# Mutating a nanobody against a Bosea DUF6894 domain-containing protein

Target, a DUF6894 domain-containing protein from unclassified Bosea: MPLYRFAVTDGQHLDRTDAIELSSETVAVKEAHRALAELIADLPNGARAELRISVENETGEAIYQAQLTFRGEAIFAGREKDGETKL

Starting nanobody binder, numbered sequentially along its chain: DVQLVESGGGLVQPGGSLRLSCAASGFTDSIKRMGWFRQAPGKEREFIGSILVAFNMAFYAVSEKGRFTISRDNSKNTLYLQMNSLRPEDTAVYYCAASKSAYRREEYDYWGQGTLVTVSS

Folding the sequences together gives this model.
């Protein structure tokens, strides 16, 4: 089975996996997307994140890259917060 | 709350191997990431690597030279650090850490007490 590595950066730090056996590049891309999603899954309201992940082949050559930019905020326009007004 | 207890440290000769364990107990369902750190005397704490609990994927600082392997036994809530080809420079107190957030690689909510590894002939 082909070997892949994942490299993740937040712009300040770079972390890398060991070689991982995965059946195809398509599977490796899906795993990279899952890793990005997990990294931001529990961010609080109002958080911002920017992450980049690279998929590397056996020779260390990047064959795929994805960037996630997250920005979340509550929308309160035209709504009162007290009284648990209906959402 | 979560408690972390490291074990497996000790004295080892250069070129030797050690396997550290970190037993997690308490309310562990909230943990998204677990990591290993070390601190040599007079030095700042150094990140070794971490594991994303949800799909058991381990990431290492790029300064890590491939001598260490992080793994996790989900059924026992235990994190491992396999250290091979140990050198005197690896002498440090090794800490296990756990976080409720996967995002920040070096900011952890819970820390163990540490286990000492001494590499000396």
């Amino acid at each position: 089975m082909p070997l892949y590595r994942f490299a993740v950066t937040d712009g300040q730090h770079l972390d890398r996996t060991d070689a991982i056996e995965l059946s195809s590049e398509t599977v490796a891309v899906k795993e990279a997307h899952r890793a990005l999603a997990e990294l931001i899954a529990d961010l609080p309201n109002g958080a911002r994140a920017e992450l980049r992940i690279s998929v590397e082949n056996e020779t260390g050559e990047a064959i795929y890259q994805a960037q996630l930019t997250f920005r979340g905020e509550a929308i309160f326009a035209g709504r009162e917060k007290d009284g648990e007004t209906k959402l | 709350d979560v408690q972390l207890v490291e074990s497996g440290g000790g004295l080892v000769q250069p070129g030797g191997s050690l396997r550290l364990s970190c037993a997690a107990s308490g309310f562990t369902d909230s943990i998204k990431r677990m990591g290993w750190f070390r601190q040599a005397p007079g030095k700042e704490r150094e990140f070794i690597g971490s594991i994303l609990v949800a799909f058991n994927m381990a990431f290492y600082a790029v300064s890590e030279k491939g001598r260490f392997t992080i793994s996790r036994d989900n059924s026992k809530n235990t994190l491992y650090l396999q250290m091979n080809s140990l050198r005197p420079e690896d002498t440090a107190v090794y800490y296990c850490a756990a976080s409720k957030s996967a995002y920040r690689r070096e900011e952890y909510d819970y820390w163990g007490q540490g286990t000492l590894v001494t590499v000396s002939s």

Every structure and effect described here comes from computational prediction, not measurement.

1. Do the binder substitutions Y to N at position 103 and R to Y at position 105 hurt binding? Result: Yes, predicted binding falls sharply. In the binder's CDR3 loop, Y103 lies against target L43, A49 and L51 and shares a backbone hydrogen bond with L39. R105 touches target H13 and forms a salt bridge with D15. The mutant gives up both a ring and a charge at these respective sites and cannot be placed reliably.

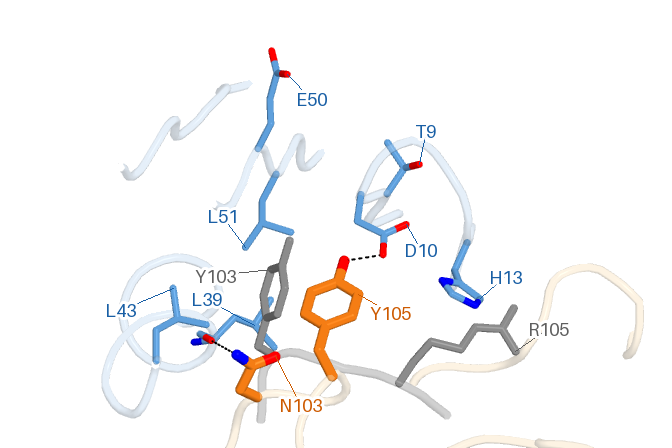
Substitutions Y to N at position 103 and R to Y at position 105 (old gray, new orange), with target H13, L39 and L51 (blue). Only one of the repeated predictions is pictured each time, with dashes for its possible hydrogen bonds; the text goes by what most predictions agree on, which may be fewer bonds.

2. Does Y to R at position 103 raise, lower or preserve binding? Result: It lowers predicted binding. The mutant's placement is uncertain, but charged arginine plausibly suits the target's leucine-rich patch less well than an aromatic ring.

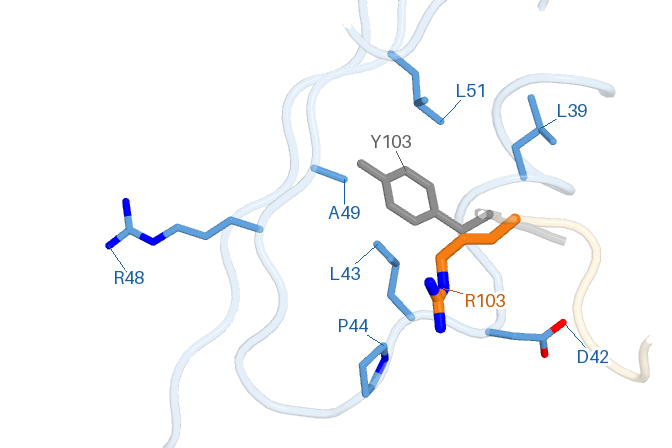
Y to R at position 103, with target L39, L43 and L51.

3. What happens with A to G at position 102 and R to Y at position 105? Result: Predicted binding deteriorates greatly. No dependable complex emerges. Glycine removes the CDR3 methyl group beside target E38 and L39, and tyrosine cannot keep the salt bridge, so either could be responsible.

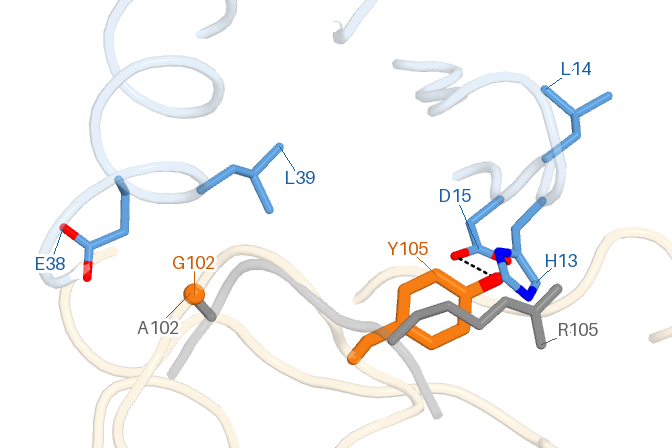
A to G at position 102 and R to Y at position 105, with target D15, E38 and L39.

4. Is binding hurt by A to K at position 102 with R to V at position 105? Result: Yes, severely, in the prediction. Lysine may crowd target E38 and L39, while valine offers D15 no charge. Without a trustworthy structure, both explanations are tentative.

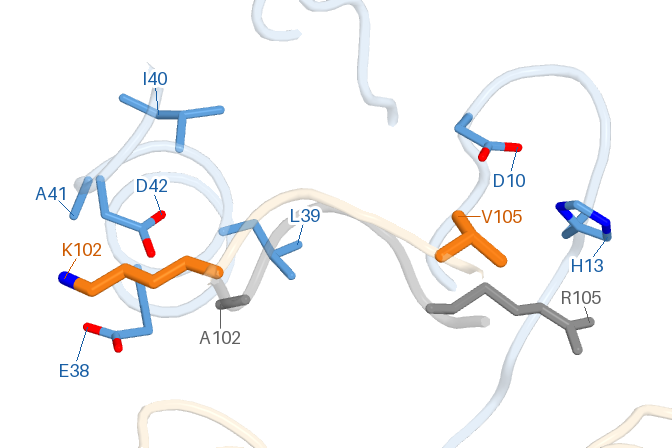
A to K at position 102 and R to V at position 105, overlaid on the earlier pose with target H13, E38 and L39.

5. Do K to R at position 100 and E to D at position 106 raise, lower or preserve binding? Result: They raise predicted binding. These CDR3 positions keep their charges and still only graze target D42 and H13, respectively. The backbone of binder A102 gains a hydrogen bond to target D42, perhaps through a small loop adjustment. This mutant becomes the best design so far.

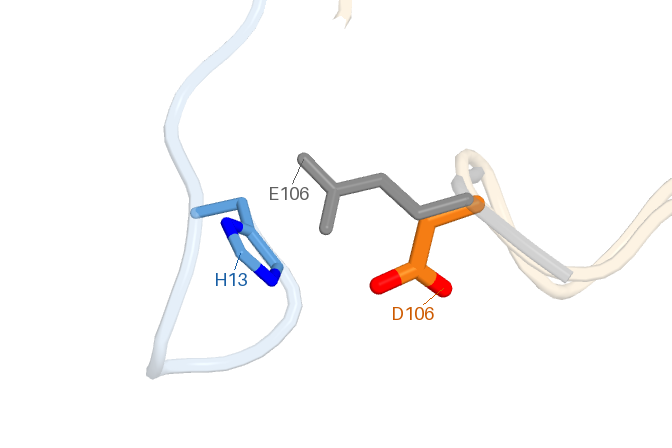
E to D at position 106, with target H13.

6. What follows from F to Q at position 59 and R to Y at position 105? Result: Binding is expected to weaken greatly. F59, in CDR2, rests against target F6, V8, D15, R16 and T17. Polar glutamine probably covers this surface poorly, but the salt-bridging arginine also goes, and the mutant's position is unresolved.

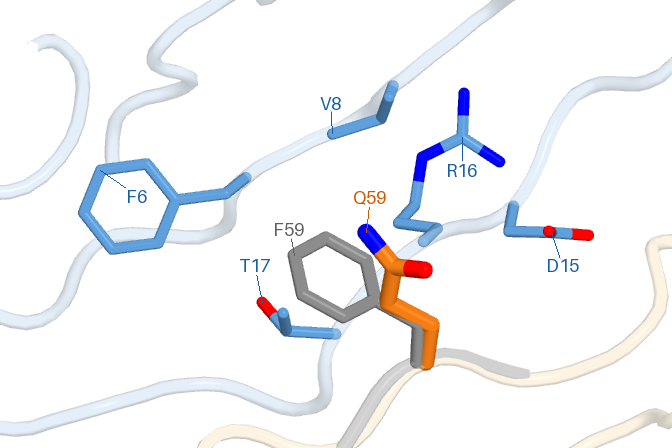
F to Q at position 59, overlaid on the earlier pose with target F6, V8 and T17.

7. Does A to N at position 58 hurt binding? Result: Yes, predicted binding drops. Either CDR2 residue only brushes target R16, T17 and D18. Binder Y60 gains a hydrogen bond to target D18, while binder F59 loses its packing against target R16. The new bond apparently does not make up for the disturbance.

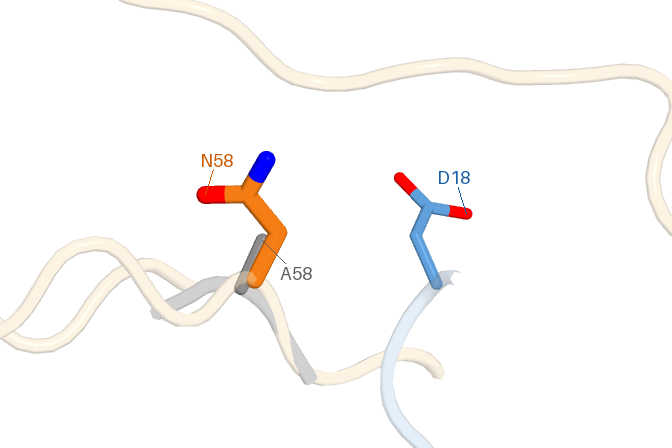
A to N at position 58, with target D18.

8. Is binding raised, lowered or preserved by L to S at position 52 and Y to W at position 103? Result: Predicted binding is much lower. Binder L52, in CDR2, and Y103 both touch target L39. Serine may cover it too little, or tryptophan may crowd it, but there is no reliable complex to tell which.

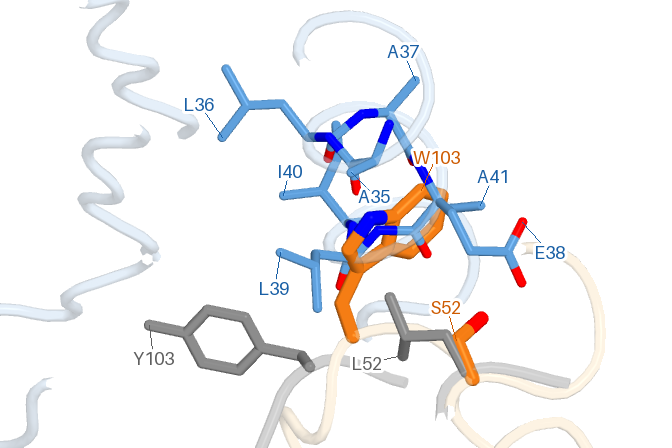
L to S at position 52 and Y to W at position 103, overlaid on the earlier pose with target E38 and L39.

9. What happens with L to Y at position 52 and M to R at position 57? Result: Modelled binding deteriorates sharply. M57, in CDR2, contacts target F6, T17 and I20, a largely nonpolar surface that probably disfavors arginine. Tyrosine also adds bulk beside target L39. The mutant finds no convincing placement.

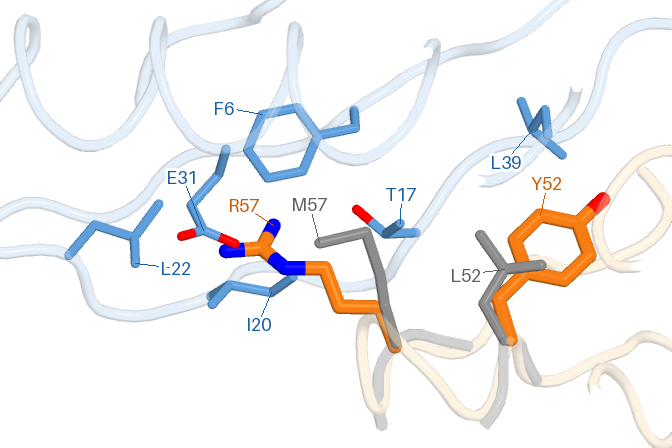
L to Y at position 52 and M to R at position 57, overlaid on the earlier pose with target F6, I20 and L39.

10. Does Y to V at position 103 hurt binding? Result: Yes, the predicted loss is large. The complex is uncertain, but valine is probably too short to span target L39, L43, A49 and L51. Taken with the arginine mutant, this suggests that the site needs reach and shape as well as a nonpolar surface.

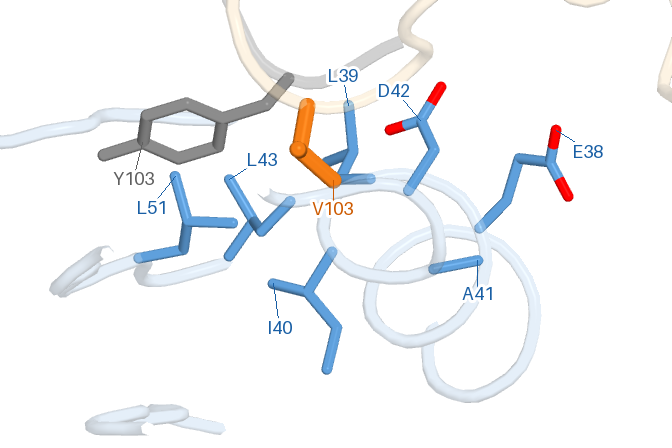
Y to V at position 103, overlaid on the earlier pose with target L39, L43 and L51.

11. Do F to V at position 55 and S to T at position 101 raise, lower or preserve binding? Result: They raise computed binding. In CDR2, F55 touches target helix residues R34, A35 and E38, whereas valine reaches only R34. In CDR3, threonine's extra methyl group may explain its firmer contact with target D42, although binder A102 loses its hydrogen bond there. Neither substitution can be credited alone, and both carry forward.

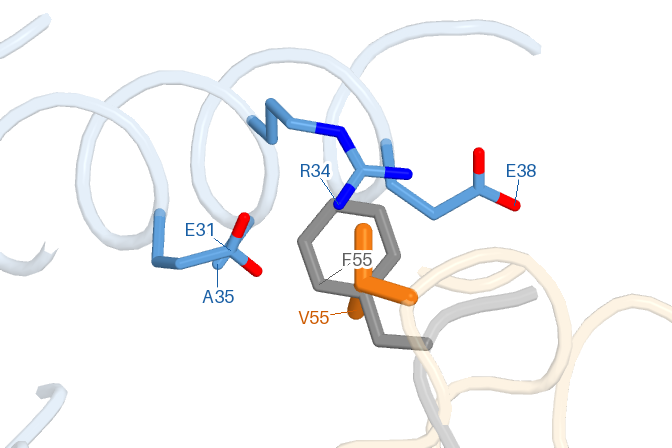
F to V at position 55, with target R34, A35 and E38.

12. What happens with T to N at position 101? Result: Predicted binding stays about level. Packing against target D42 gives way to a hydrogen bond with its backbone, apparently an even trade. The best design so far keeps threonine.

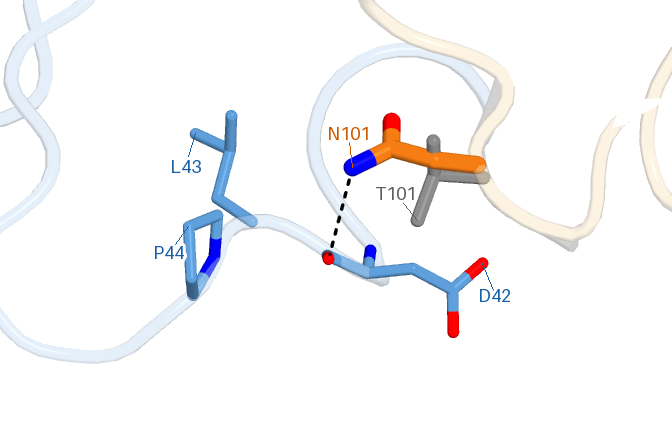
T to N at position 101, with target D42.

13. Do R to S at position 100 and A to M at position 102 hurt binding? Result: Yes, predicted binding suffers greatly. Binder R100 only skims target D42, while A102 sits against target E38 and L39. Methionine may overfill that space, but the paired change and doubtful placement leave the cause open.

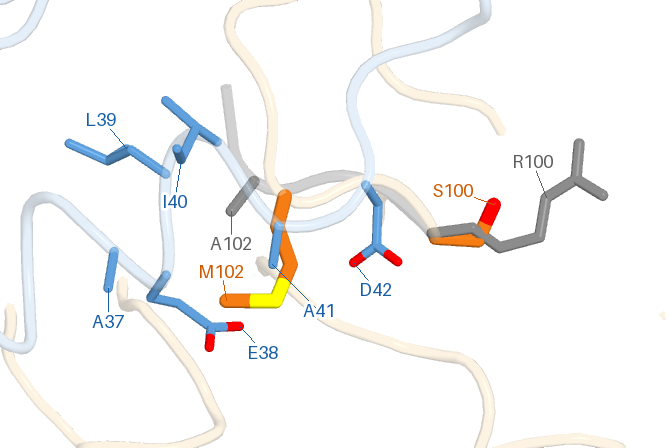
R to S at position 100 and A to M at position 102, overlaid on the earlier pose with target E38, L39 and D42.

14. Is binding raised, lowered or preserved by A to Y at position 54 and R to Y at position 105? Result: It is predicted to be lower. Y54, in CDR2, keeps contact with target E38 and adds a backbone hydrogen bond to it. Y105 still touches target H13 but loses the D15 salt bridge, and binder A102 loses contact with target L39. These losses seem to outweigh the gain.

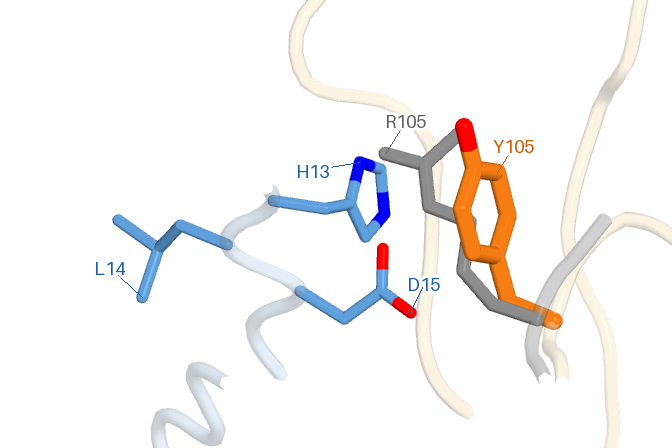
R to Y at position 105, with target H13 and D15.

15. What follows from M to L at position 57 and F to T at position 59? Result: Computed binding weakens greatly. M57 now contacts target F6 and E31, and binder F59 shares the F6 contact. Branched leucine and small threonine may cover this area poorly, though the mutant yields no credible arrangement to inspect.

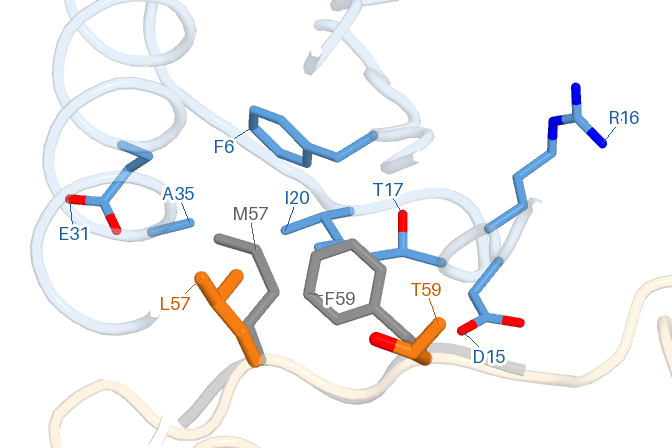
M to L at position 57 and F to T at position 59, overlaid on the earlier pose with target F6, T17 and E31.

16. Do T to Y at position 101 and R to F at position 105 hurt binding? Result: Yes, predicted binding falls steeply. Y101 makes only faint contact with target D42. F105 meets target V8, D10, H13 and L51, and binder D106 gains packing and a hydrogen bond with H13, but the salt bridge to target D15 disappears. Added contacts need not compensate for a lost charge pair.

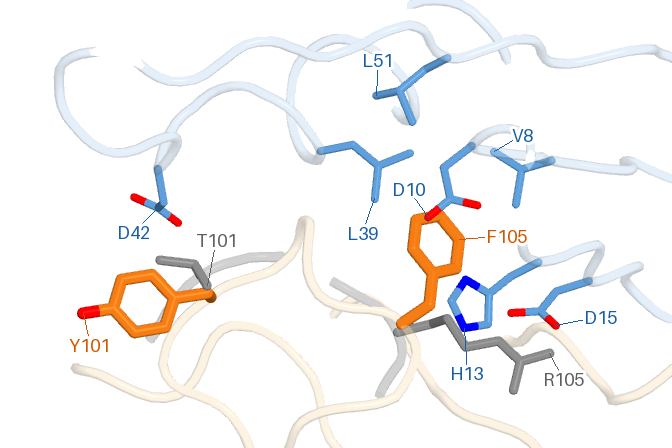
T to Y at position 101 and R to F at position 105, with target H13, D15 and D42.

17. Does R to L at position 33 raise, lower or preserve binding? Result: It greatly lowers predicted binding. This CDR1 position loses its light touch on target L39, and binder A102 loses contact with target E38. Such small contact changes do not explain so large an effect.

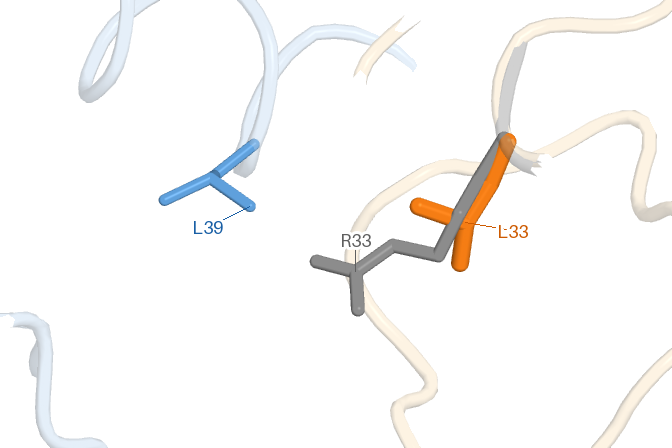
R to L at position 33, with target L39.

18. What happens with R to Y at position 33 and Y to F at position 103? Result: Binding is expected to deteriorate greatly. Y33 hydrogen-bonds to the backbone of target E38, and binder L52 gains contacts with target A35 and E38. However, F103 retains only a glancing contact with target L39, and binder A102 loses target E38 and L39. CDR3 seems to loosen, through either substitution or both.

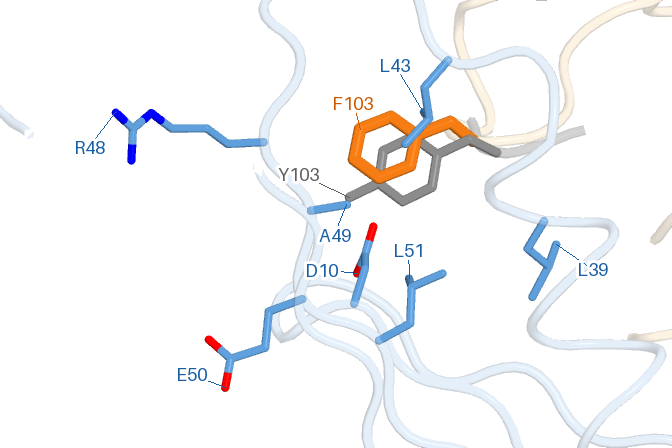
Y to F at position 103, with target L39, L43 and L51.

19. Does A to G at position 54 hurt binding? Result: No, it helps predicted binding. Alanine's packing against target E38 is replaced by a hydrogen bond from the binder's backbone. Small, flexible glycine may let CDR2 turn its backbone toward the carboxylate. The substitution is kept.

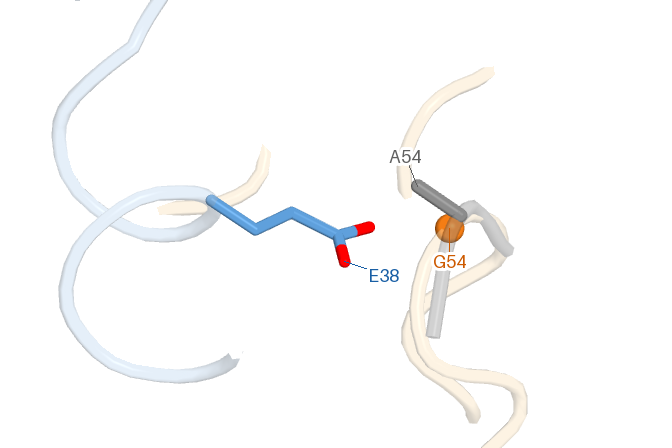
A to G at position 54, with target E38.

The overall best design carries G54, V55, R100, T101 and D106 and is predicted to bind far better than the start: DVQLVESGGGLVQPGGSLRLSCAASGFTDSIKRMGWFRQAPGKEREFIGSILVGVNMAFYAVSEKGRFTISRDNSKNTLYLQMNSLRPEDTAVYYCAASRTAYRRDEYDYWGQGTLVTVSS

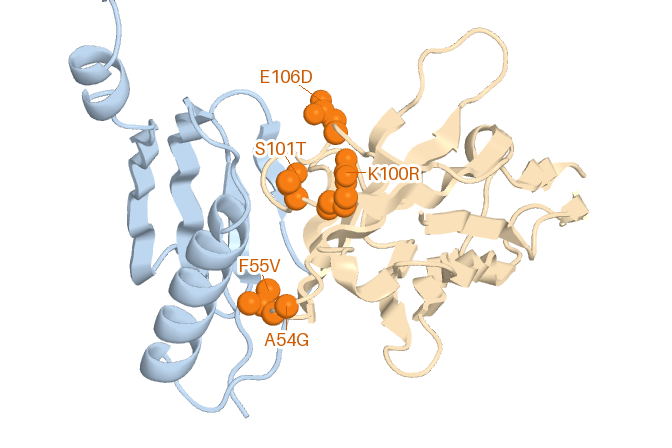
The final complex, with the target pale blue, the binder pale orange and side chains that differ from the start as orange spheres.

Against this target, the predictions favor aromatic residues at binder positions 59 and 103: phenylalanine over target F6, V8 and D15 to T17, and tyrosine against target L43, A49 and L51. Nonpolar binder L52, M57 and V62 extend the packing, and the backbones of binder Y60 and Y103 pair with target R16 and L39, respectively. Arginine at position 105 supplies the salt bridge to target D15. Every mutant lacking it fares worse, although none changes it alone.

Along the target helix, the predictions favor compact binder residues: G54, V55 and A102, with threonine or asparagine at position 101 beside target D42. In the final model, the backbone of binder positions 53 to 55 hydrogen-bonds to target E38. The predictions argue against replacing binder R33 or Y103, against asparagine at position 58 and, on the weaker evidence of paired substitutions, against altering the size or polarity of binder L52, M57, F59 or A102.